# Side-chain swaps in a minibinder against proteasome subunit beta

Target, a eukaryotic proteasome subunit beta: MGSIYNYNGGCVLGMSGSNCVAIACDLRLGANTFTTVSTKFSKIFKMNNNVYVGLSGLATDIQTLYEILRYRVNLYEVRQDAEMDVECFANMLSSILYSNRFSPYFVNPIVVGFKLKHYVDEEGEKKVNYEPYLTAYDLIGAKCETRDFVVNGVTSEQLFGMCESLYVKDQDENGLFETISQCLLSALDRDCISGWGAEVLVLTPEKIIKKKLKARMD

Starting minibinder: SPSITLLVVEANGDRWRLVMEEVDYDPETGLAVYEFVFRQLGPDGDDADPDVEVTSRLTSGRAPTADDVVARFERLTGLAVVEARQQ

Computed backbone of the complex, before any changes:
Amino acid sequence: MGSIYNYNGGCVLGMSGSNCVAIACDLRLGANTFTTVSTKFSKIFKMNNNVYVGLSGLATDIQTLYEILRYRVNLYEVRQDAEMDVECFANMLSSILYSNRFSPYFVNPIVVGFKLKHYVDEEGEKKVNYEPYLTAYDLIGAKCETRDFVVNGVTSEQLFGMCESLYVKDQDENGLFETISQCLLSALDRDCISGWGAEVLVLTPEKIIKKKLKARMD
Amino acid sequence: SPSITLLVVEANGDRWRLVMEEVDYDPETGLAVYEFVFRQLGPDGDDADPDVEVTSRLTSGRAPTADDVVARFERLTGLAVVEARQQ
Repeated sequence: MGSIYNYNGGCVLGMSGSNCVAIACDLRLGANTFTTVSTKFSKIFKMNNNVYVGLSGLATDIQTLYEILRYRVNLYEVRQDAEMDVECFANMLSSILYSNRFSPYFVNPIVVGFKLKHYVDEEGEKKVNYEPYLTAYDLIGAKCETRDFVVNGVTSEQLFGMCESLYVKDQDENGLFETISQCLLSALDRDCISGWGAEVLVLTPEKIIKKKLKARMD
Repeated sequence: SPSITLLVVEANGDRWRLVMEEVDYDPETGLAVYEFVFRQLGPDGDDADPDVEVTSRLTSGRAPTADDVVARFERLTGLAVVEARQQ
């Protein structure tokens, strides 16, 4: 019960749909497990237009890891004059975590985004296919890519169970939003060290929708 | 300076702030990148921490008009605008 991950609490969740992806987190920041310090602590970070990372775990390590990732992405994008693609970001994150394996960040990330695949259609026009990309990590950088959903954080067993029950392949953006929201809010309702509100982002090739969700405040 | 459009609209009983800004321009192609940020306003008109935010980008050779911004809002949100006021 004294897991370091329980000190601050928190969870992250990612899902894929048809031409869309979603990422969600609770907004709680705790201290000493049971004391809530903030209800506005987002665990979702935009790395670029196609790459989002969810960071759950020890809050000071989340902040430190985010600063490292921000620096590395910014440097790459200036030097390459191009956005870092999601697979490159995912591999970089794995390497950073593994390089610290003997003194690890107590963070369990997820990565959500799109792989861009360029092609020429039947009419000769250049097009871009946006392929959903999801992966999750342990604290030392072992990653597991999935095609449906990824979860990390203190309620991950309950989140995983809700996702197994409710997830439907190839939902559109509205269906995906409803599914990820229901999974997250249902899991948070049963846990006292996560919750206090939630944030959901749905990404499509054309837009990013960010919505705040109400959760129990006790 | 780059063009900026700012509107306040009413849709489905809520007020929204619509912002469009040119964020990039390529003189070789003549194309610009326009960023749209649509934020649902709170009860006091605050959008610093909105309940709903929709962001999108468009690459175009022609700057979107205020009517184009409203049409884009309606298409991307599925909401119908009842009243719009340019700021």

All structures and outcomes below were computed, and none was confirmed by experiment.

## Trial 1

With Pro50→Ile, Ser56→Asp, Arg72→Met and Leu76→Ala in the binder, predicted engagement faded sharply relative to the starting design, which remained the template. No reliable pose emerged. In the template's helix 1, Arg72 formed a salt bridge with target Glu206, and Leu76 rested against target Glu206 and Lys207. Methionine lacks the charge and alanine the reach for those roles, although no single swap could be blamed.

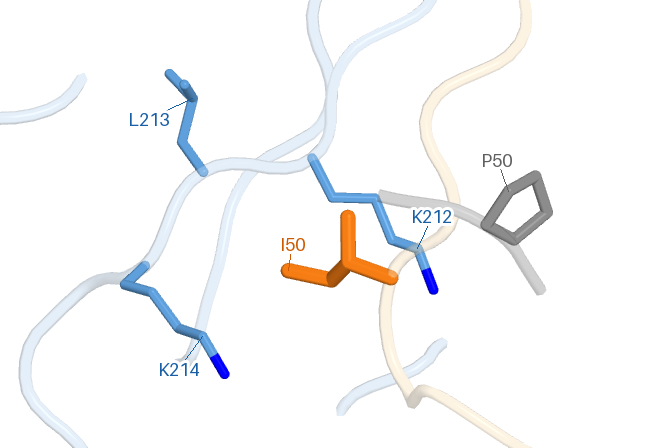
Pro50→Ile near target Lys212, Leu213 and Lys214, overlaid on the earlier pose, with the old side chain gray, the new one orange and target residues blue. Each close-up shows one of several predicted models, with close polar atoms joined by dashes; a bond that most other predictions lack is treated as absent in the text.

## Trial 2

Our model estimated that Asp51→Glu, Ser56→Pro, Arg57→Phe and Leu76→Ile greatly diminished binding. The complex could not be modelled with confidence. Ser56 had packed against target Lys207 from strand 4, which paired with a target strand through backbone hydrogen bonds. Proline has no backbone NH and fits strands poorly, so it may have disturbed that pairing.

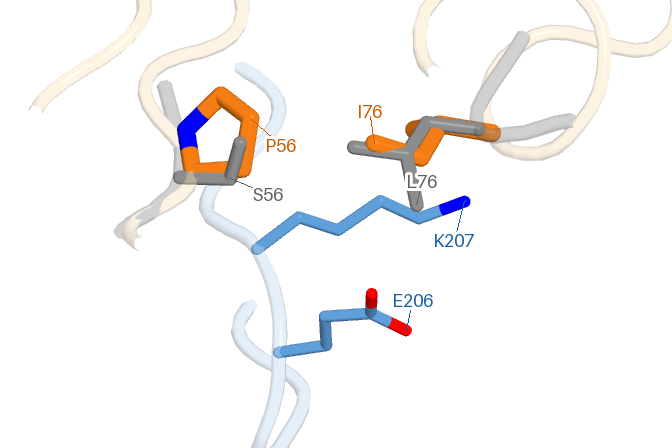
Leu76→Ile and Ser56→Pro with target Glu206 and Lys207, overlaid on the earlier pose.

## Trial 3

Benchmarked against the template, the Val54→Met variant ranked lower for predicted binding. Both side chains packed against target Lys207 and Ile209 from strand 4. Binder Asp49 even gained a salt bridge to target Lys40, and binder Glu53 gained packing on target Lys210, so the contacts did not explain the decline. Compact, β-branched valine may support the strand better than flexible methionine.

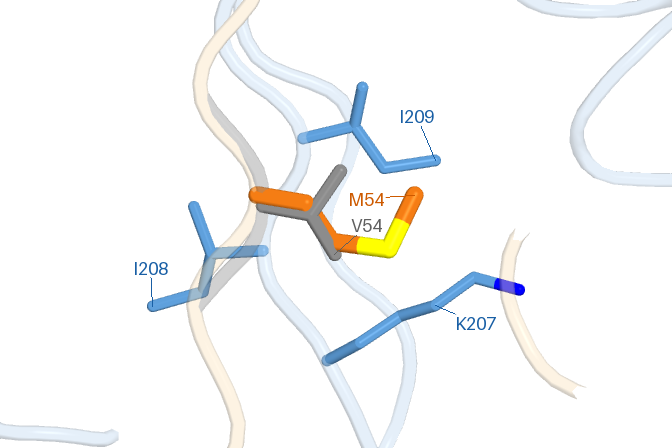
Val54→Met with target Lys207, Ile208 and Ile209.

## Trial 4

Pro50→Trp, Asp51→Ile, Thr55→His and Ser56→Lys made for a much worse predicted binder, with no trustworthy pose. Asp51 and Thr55 had formed backbone hydrogen bonds with target Lys212 and Ile208, respectively. The swaps removed an acid and placed a lysine where Ser56 had met target Lys207, which plausibly suited this lysine-rich strand poorly.

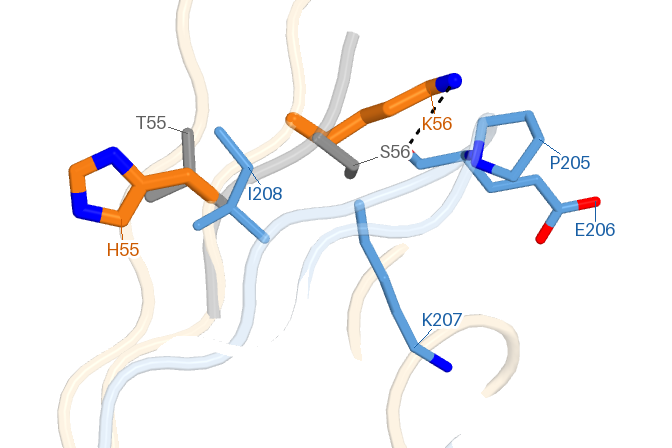
Thr55→His and Ser56→Lys with target Pro205, Glu206, Lys207 and Ile208.

## Trial 5

The variant carrying Asp49→Asn, Arg57→Phe, Arg75→Ile and Leu76→Pro was expected to bind far less tightly than the template. Its placement on the target was uncertain. The swaps removed the charges behind the salt bridges from binder Asp49 to target Lys212 and from binder Arg75 to target Glu206. Proline could also have distorted helix 1.

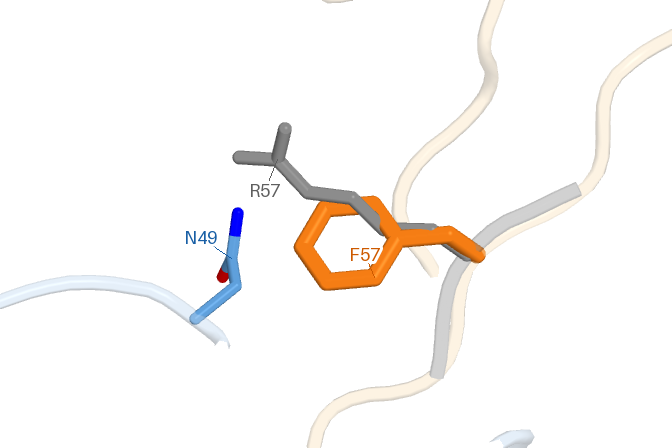
Arg57→Phe near target Asn49, overlaid on the earlier pose.

## Trial 6

With Gln40→Leu, predicted engagement intensified, and this variant became the template. Binder position 40 lay in strand 3, and neither residue made a steady contact with the target. The interface therefore offered no explanation, though leucine may have helped the binder's own fold.

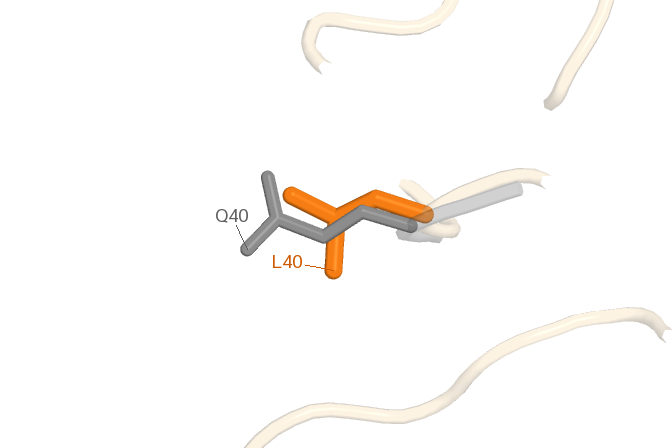
Gln40→Leu, with no target residue close enough to draw.

## Trial 7

Our model estimated that Val52→Glu left binding about the same, and the template was retained. Valine had packed against target Lys211 from strand 4. Glutamate kept that packing and added a salt bridge to the same lysine. The cost of drawing charged groups out of water may have offset the attraction.

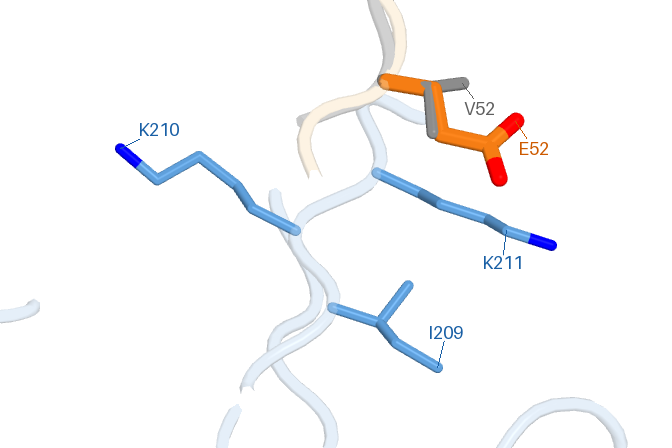
Val52→Glu with target Ile209, Lys210 and Lys211.

## Trial 8

Benchmarked against the template, the variant with Leu6→Asp, Glu21→Arg, Ala48→Asp and Val52→Glu ranked higher for predicted binding. It became the new template, carrying these swaps along with Leu40.

Positions 6 (strand 1), 21 (strand 2) and 48 (a loop) had no steady target contact before or after. Glu52 packed against target Lys211 as valine had, this time without a salt bridge. Because Val52→Glu alone had made little difference, the gain probably involved the other swaps, perhaps through the fold or long-range attraction to the target's lysines.

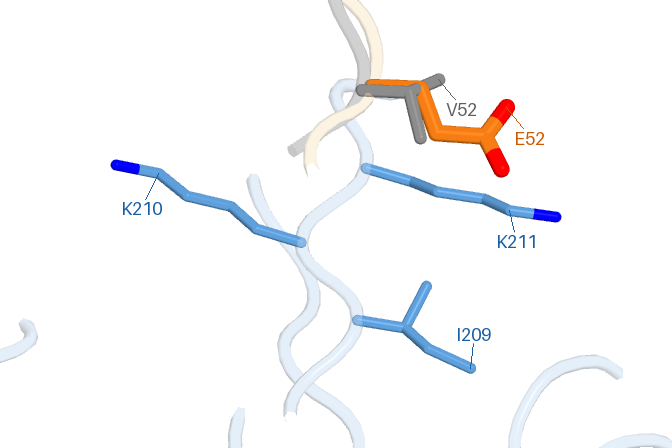
Val52→Glu in the combined variant, with target Ile209, Lys210 and Lys211.

## Trial 9

Asp49→Glu, Glu52→Phe, Arg72→Ile and Leu76→Ile made for a far weaker predicted binder. Glu49 formed salt bridges with target Lys40 and Lys212 but lost Asp49's hydrogen bond to the Lys212 backbone. Phe52 extended the packing from target Lys211 to Ile209.

Helix 1, however, largely let go. Ile72 had no steady contact, Arg75 lost its salt bridge to target Glu206, and Ile76 only grazed target Lys207. Binder Val54 also lost contact with that lysine. These losses apparently outweighed the gains, which included a hydrogen bond from binder Ser56 to the target Glu206 backbone.

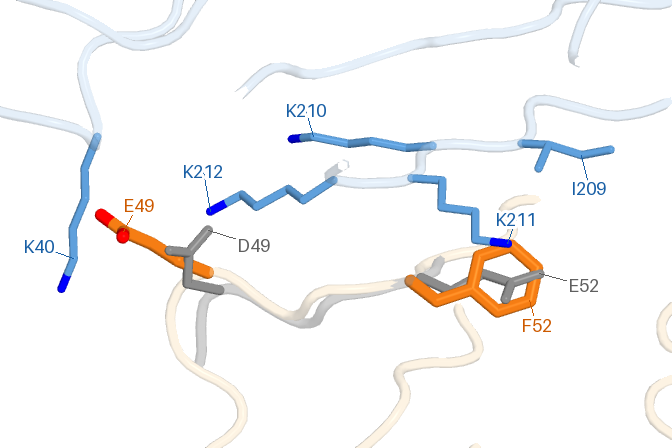
Glu52→Phe and Asp49→Glu with target Lys40 and Ile209 through Lys212.

## Trial 10

The variant with Asp51→Trp, Glu52→Thr, Val54→Tyr and Thr55→Leu was expected to bind less tightly than the template. Trp51 added packing on target Lys212, Leu213 and Lys214, and Leu55 on target Ile208, while both kept their backbone hydrogen bonds. Thr52 and Tyr54 retained their predecessors' partners, but binder Leu76 lost its backbone hydrogen bond to target Lys207. The extra nonpolar contact may not have repaid that loss and the removal of acidic side chains.

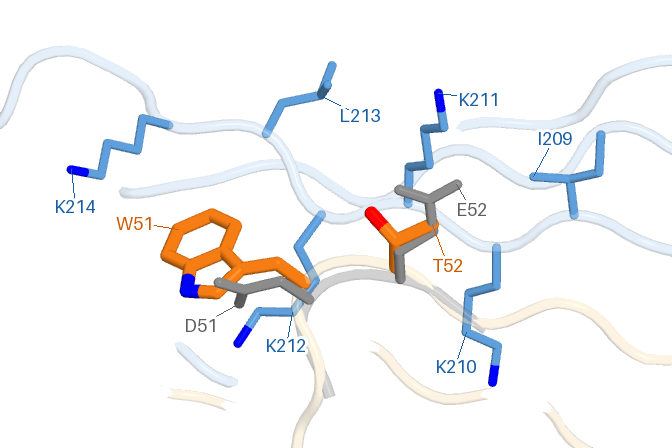
Asp51→Trp and Glu52→Thr with target Ile209 through Lys214.

## Trial 11

With Glu52→Gln, Val54→Phe, Thr55→Met and Leu76→Asn, predicted engagement fell steeply. Gln52 and Met55 preserved the old contacts, but Phe54 packed only on target Ile209, and Asn76 scarcely reached target Lys207. Binder Arg72 and Arg75 both lost their salt bridges to target Glu206.

The pose seemed to shift: binder Arg57 gained a backbone hydrogen bond with target Glu206, and binder Asp49 paired with target Lys210 while approaching the like-charged target Glu199. As in trial 9, replacing Leu76 coincided with a detached helix, suggesting that leucine helped to seat it.

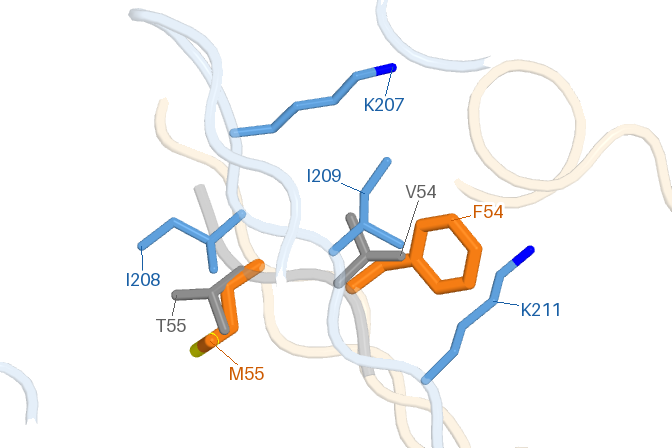
Val54→Phe and Thr55→Met with target Lys207, Ile208, Ile209 and Lys211.

## Trial 12

Our model estimated that Glu53→Ala greatly diminished binding. Alanine kept the backbone hydrogen bond from strand 4 to target Lys210, so the contacts did not account for the drop. Glutamate may have provided a diffuse attraction to nearby target lysines or stabilized the binder's sheet.

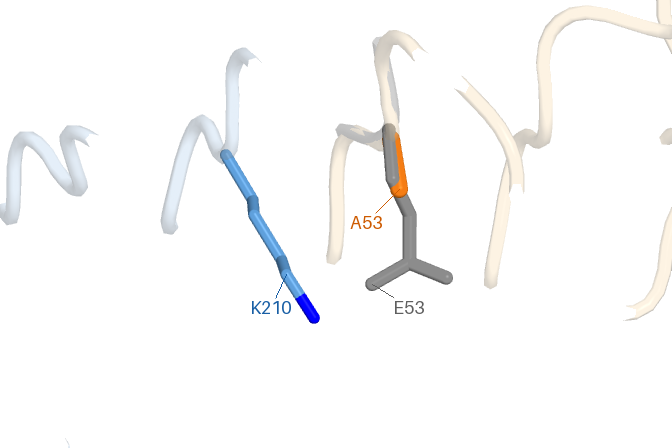
Glu53→Ala with target Lys210.

## Trial 13

Benchmarked against the template, the Asp51→Glu variant ranked about equally for predicted binding and was not carried forward. This loop residue kept its backbone hydrogen bond with target Lys212, and the longer side chain reached target Lys214 to form a salt bridge. As in trial 7, an added ion pair brought no clear benefit.

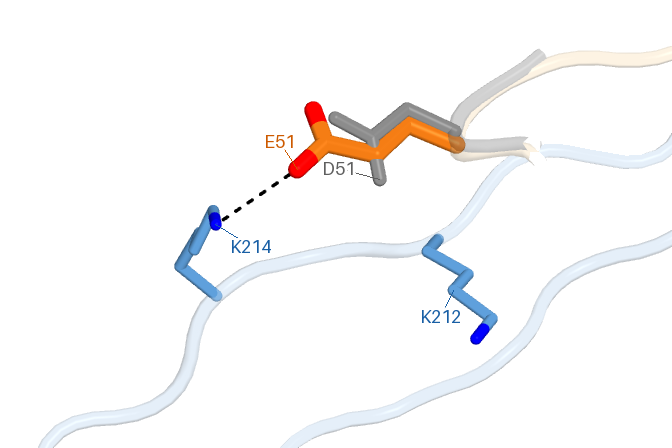
Asp51→Glu with target Lys212 and Lys214.

## Trial 14

Pro50→Gln made for a worse predicted binder. Proline had only brushed target Lys212, and glutamine made no steady contact. However, the neighboring binder Asp49 lost its salt bridge to Lys212, suggesting that the rigid proline had held the loop in position.

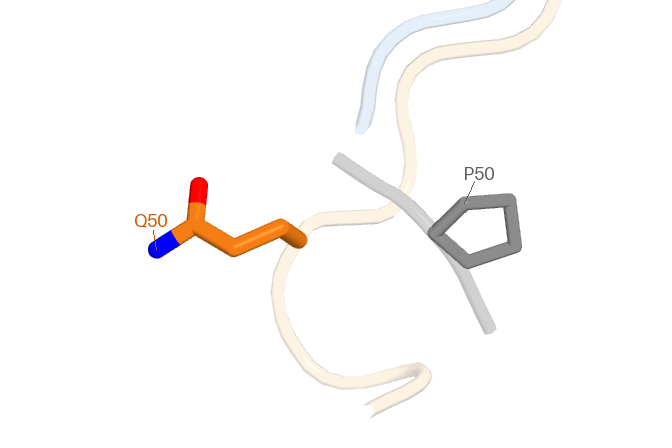
Pro50→Gln, with the old binder laid onto the new pose and no target residue close enough to draw.

## Trial 15

The variant with Asp51→Glu, Glu52→Met, Glu53→Val and Val54→Ile was expected to bind less tightly than the template. Glu51 and Val53 kept their backbone hydrogen bonds, and Ile54 still packed against target Lys207 and Ile209. Met52 traded packing on target Lys211 for glancing contacts, while binder Asp49 gained a salt bridge to target Lys40. Since Asp51→Glu alone had been neutral, the decline probably arose in strand 4, which had lost its glutamates at 52 and 53.

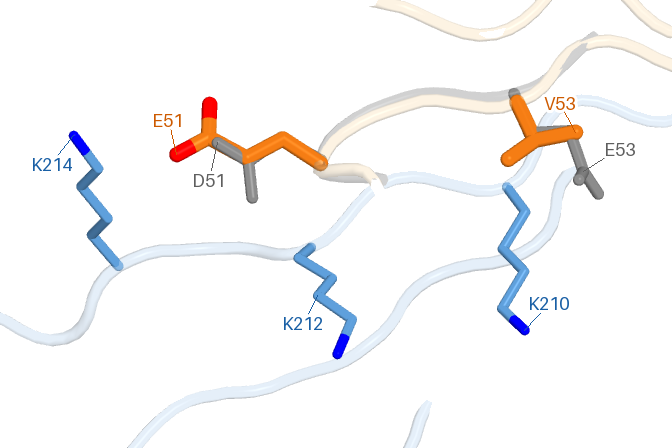
Asp51→Glu and Glu53→Val with target Lys210, Lys212 and Lys214.

## Trial 16

With Glu52→Asp, Glu53→Gln, Val54→Ile and Arg57→Ile, predicted engagement weakened drastically, and no dependable pose was found. Ile57 removed a positive charge that had sat close to target Lys46, but any relief was insufficient. Aspartate is a poor strand former, and losing Glu53 had already been costly in trial 12, so either change could have contributed.

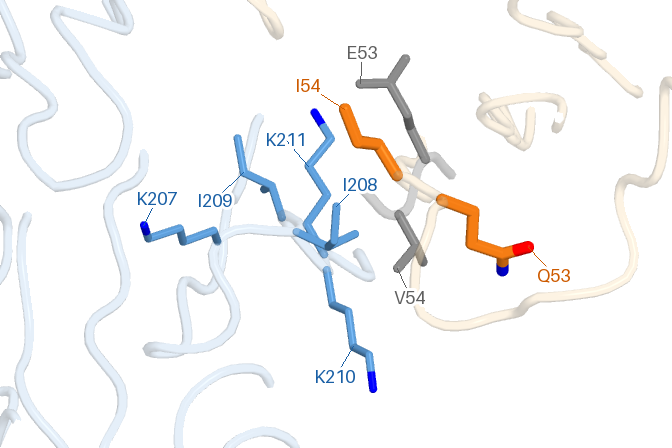
Val54→Ile and Glu53→Gln with target Lys207 through Lys211.

## Trial 17

Our model estimated that Asp49→Thr, Glu52→Lys, Arg72→Lys and Leu76→Met severely reduced binding. The binder could not be placed reliably. Thr49 lacked the charge to pair with target Lys212, and Lys52 put a positive charge where glutamate had packed against target Lys211. The helix swaps, beside target Glu206 and Lys207, were chemically milder, but their effects could not be separated from the rest.

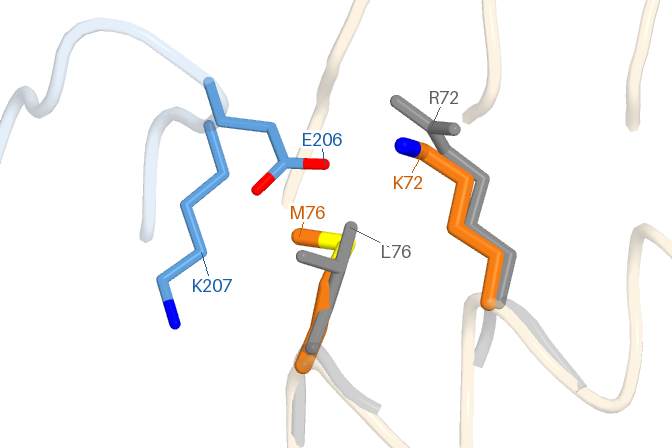
Leu76→Met and Arg72→Lys with target Glu206 and Lys207, overlaid on the earlier pose.

## Trial 18

Benchmarked against the template, the Pro50→Lys variant ranked lower for predicted binding. Lysine, like proline, made only marginal contact with target Lys212, but binder Asp49 again lost its salt bridge to that residue. Neutral glutamine had done the same, pointing to the loss of proline's constraint more than to charge repulsion.

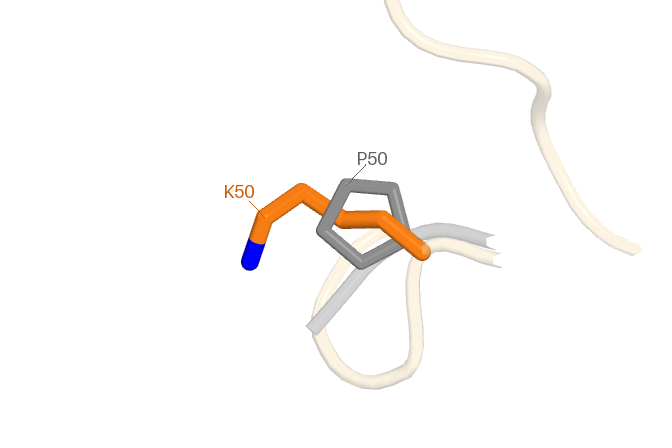
Pro50→Lys, with no target residue close enough to draw.

## Final design

The best design was the template from trial 8, carrying Leu6→Asp, Glu21→Arg, Gln40→Leu, Ala48→Asp and Val52→Glu. It was predicted to bind better than the starting design, with a confidently modelled interface.

Final sequence: SPSITDLVVEANGDRWRLVMREVDYDPETGLAVYEFVFRLLGPDGDDDDPDEEVTSRLTSGRAPTADDVVARFERLTGLAVVEARQQ

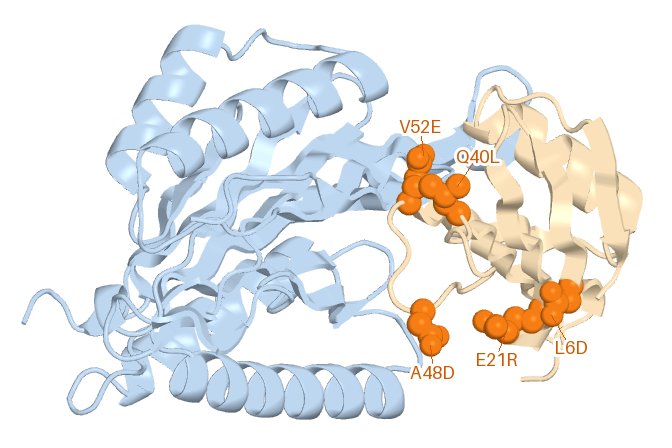
The final complex, with the target pale blue, the binder pale orange and side chains that differ from the start shown as orange spheres.

## What the predictions favored

The predictions favored a binder strand paired with the target's lysine-rich strand, through backbone hydrogen bonds from binder positions 51, 53 and 55 to target Lys212, Lys210 and Ile208. Along it, they preferred glutamate at 53 and compact valine at 54, the latter against target Lys207 and Ile209. Position 52 accepted valine or glutamate, and position 51 either acid. Thr55 and Ser56 were never changed in isolation.

At one end, the favored loop had Asp49 paired with target Lys212, apparently positioned by Pro50. At the other, helix 1 supplied Arg72 and Arg75 for target Glu206, with Leu76 packed against target Glu206 and Lys207. Every variant that altered these helix residues fell sharply in predicted binding, although each carried other swaps.

The predictions argued against replacing Pro50 or Glu53 and against enlarging Val54. Less directly, they disfavored prolines in the pairing strand or the helix, and lysines facing the target's own. Extra salt bridges or bulk at the interface did not by themselves raise predicted affinity. Both improving trials included swaps outside the contact surface, making the rest of the binder worth exploring once these contacts are in place.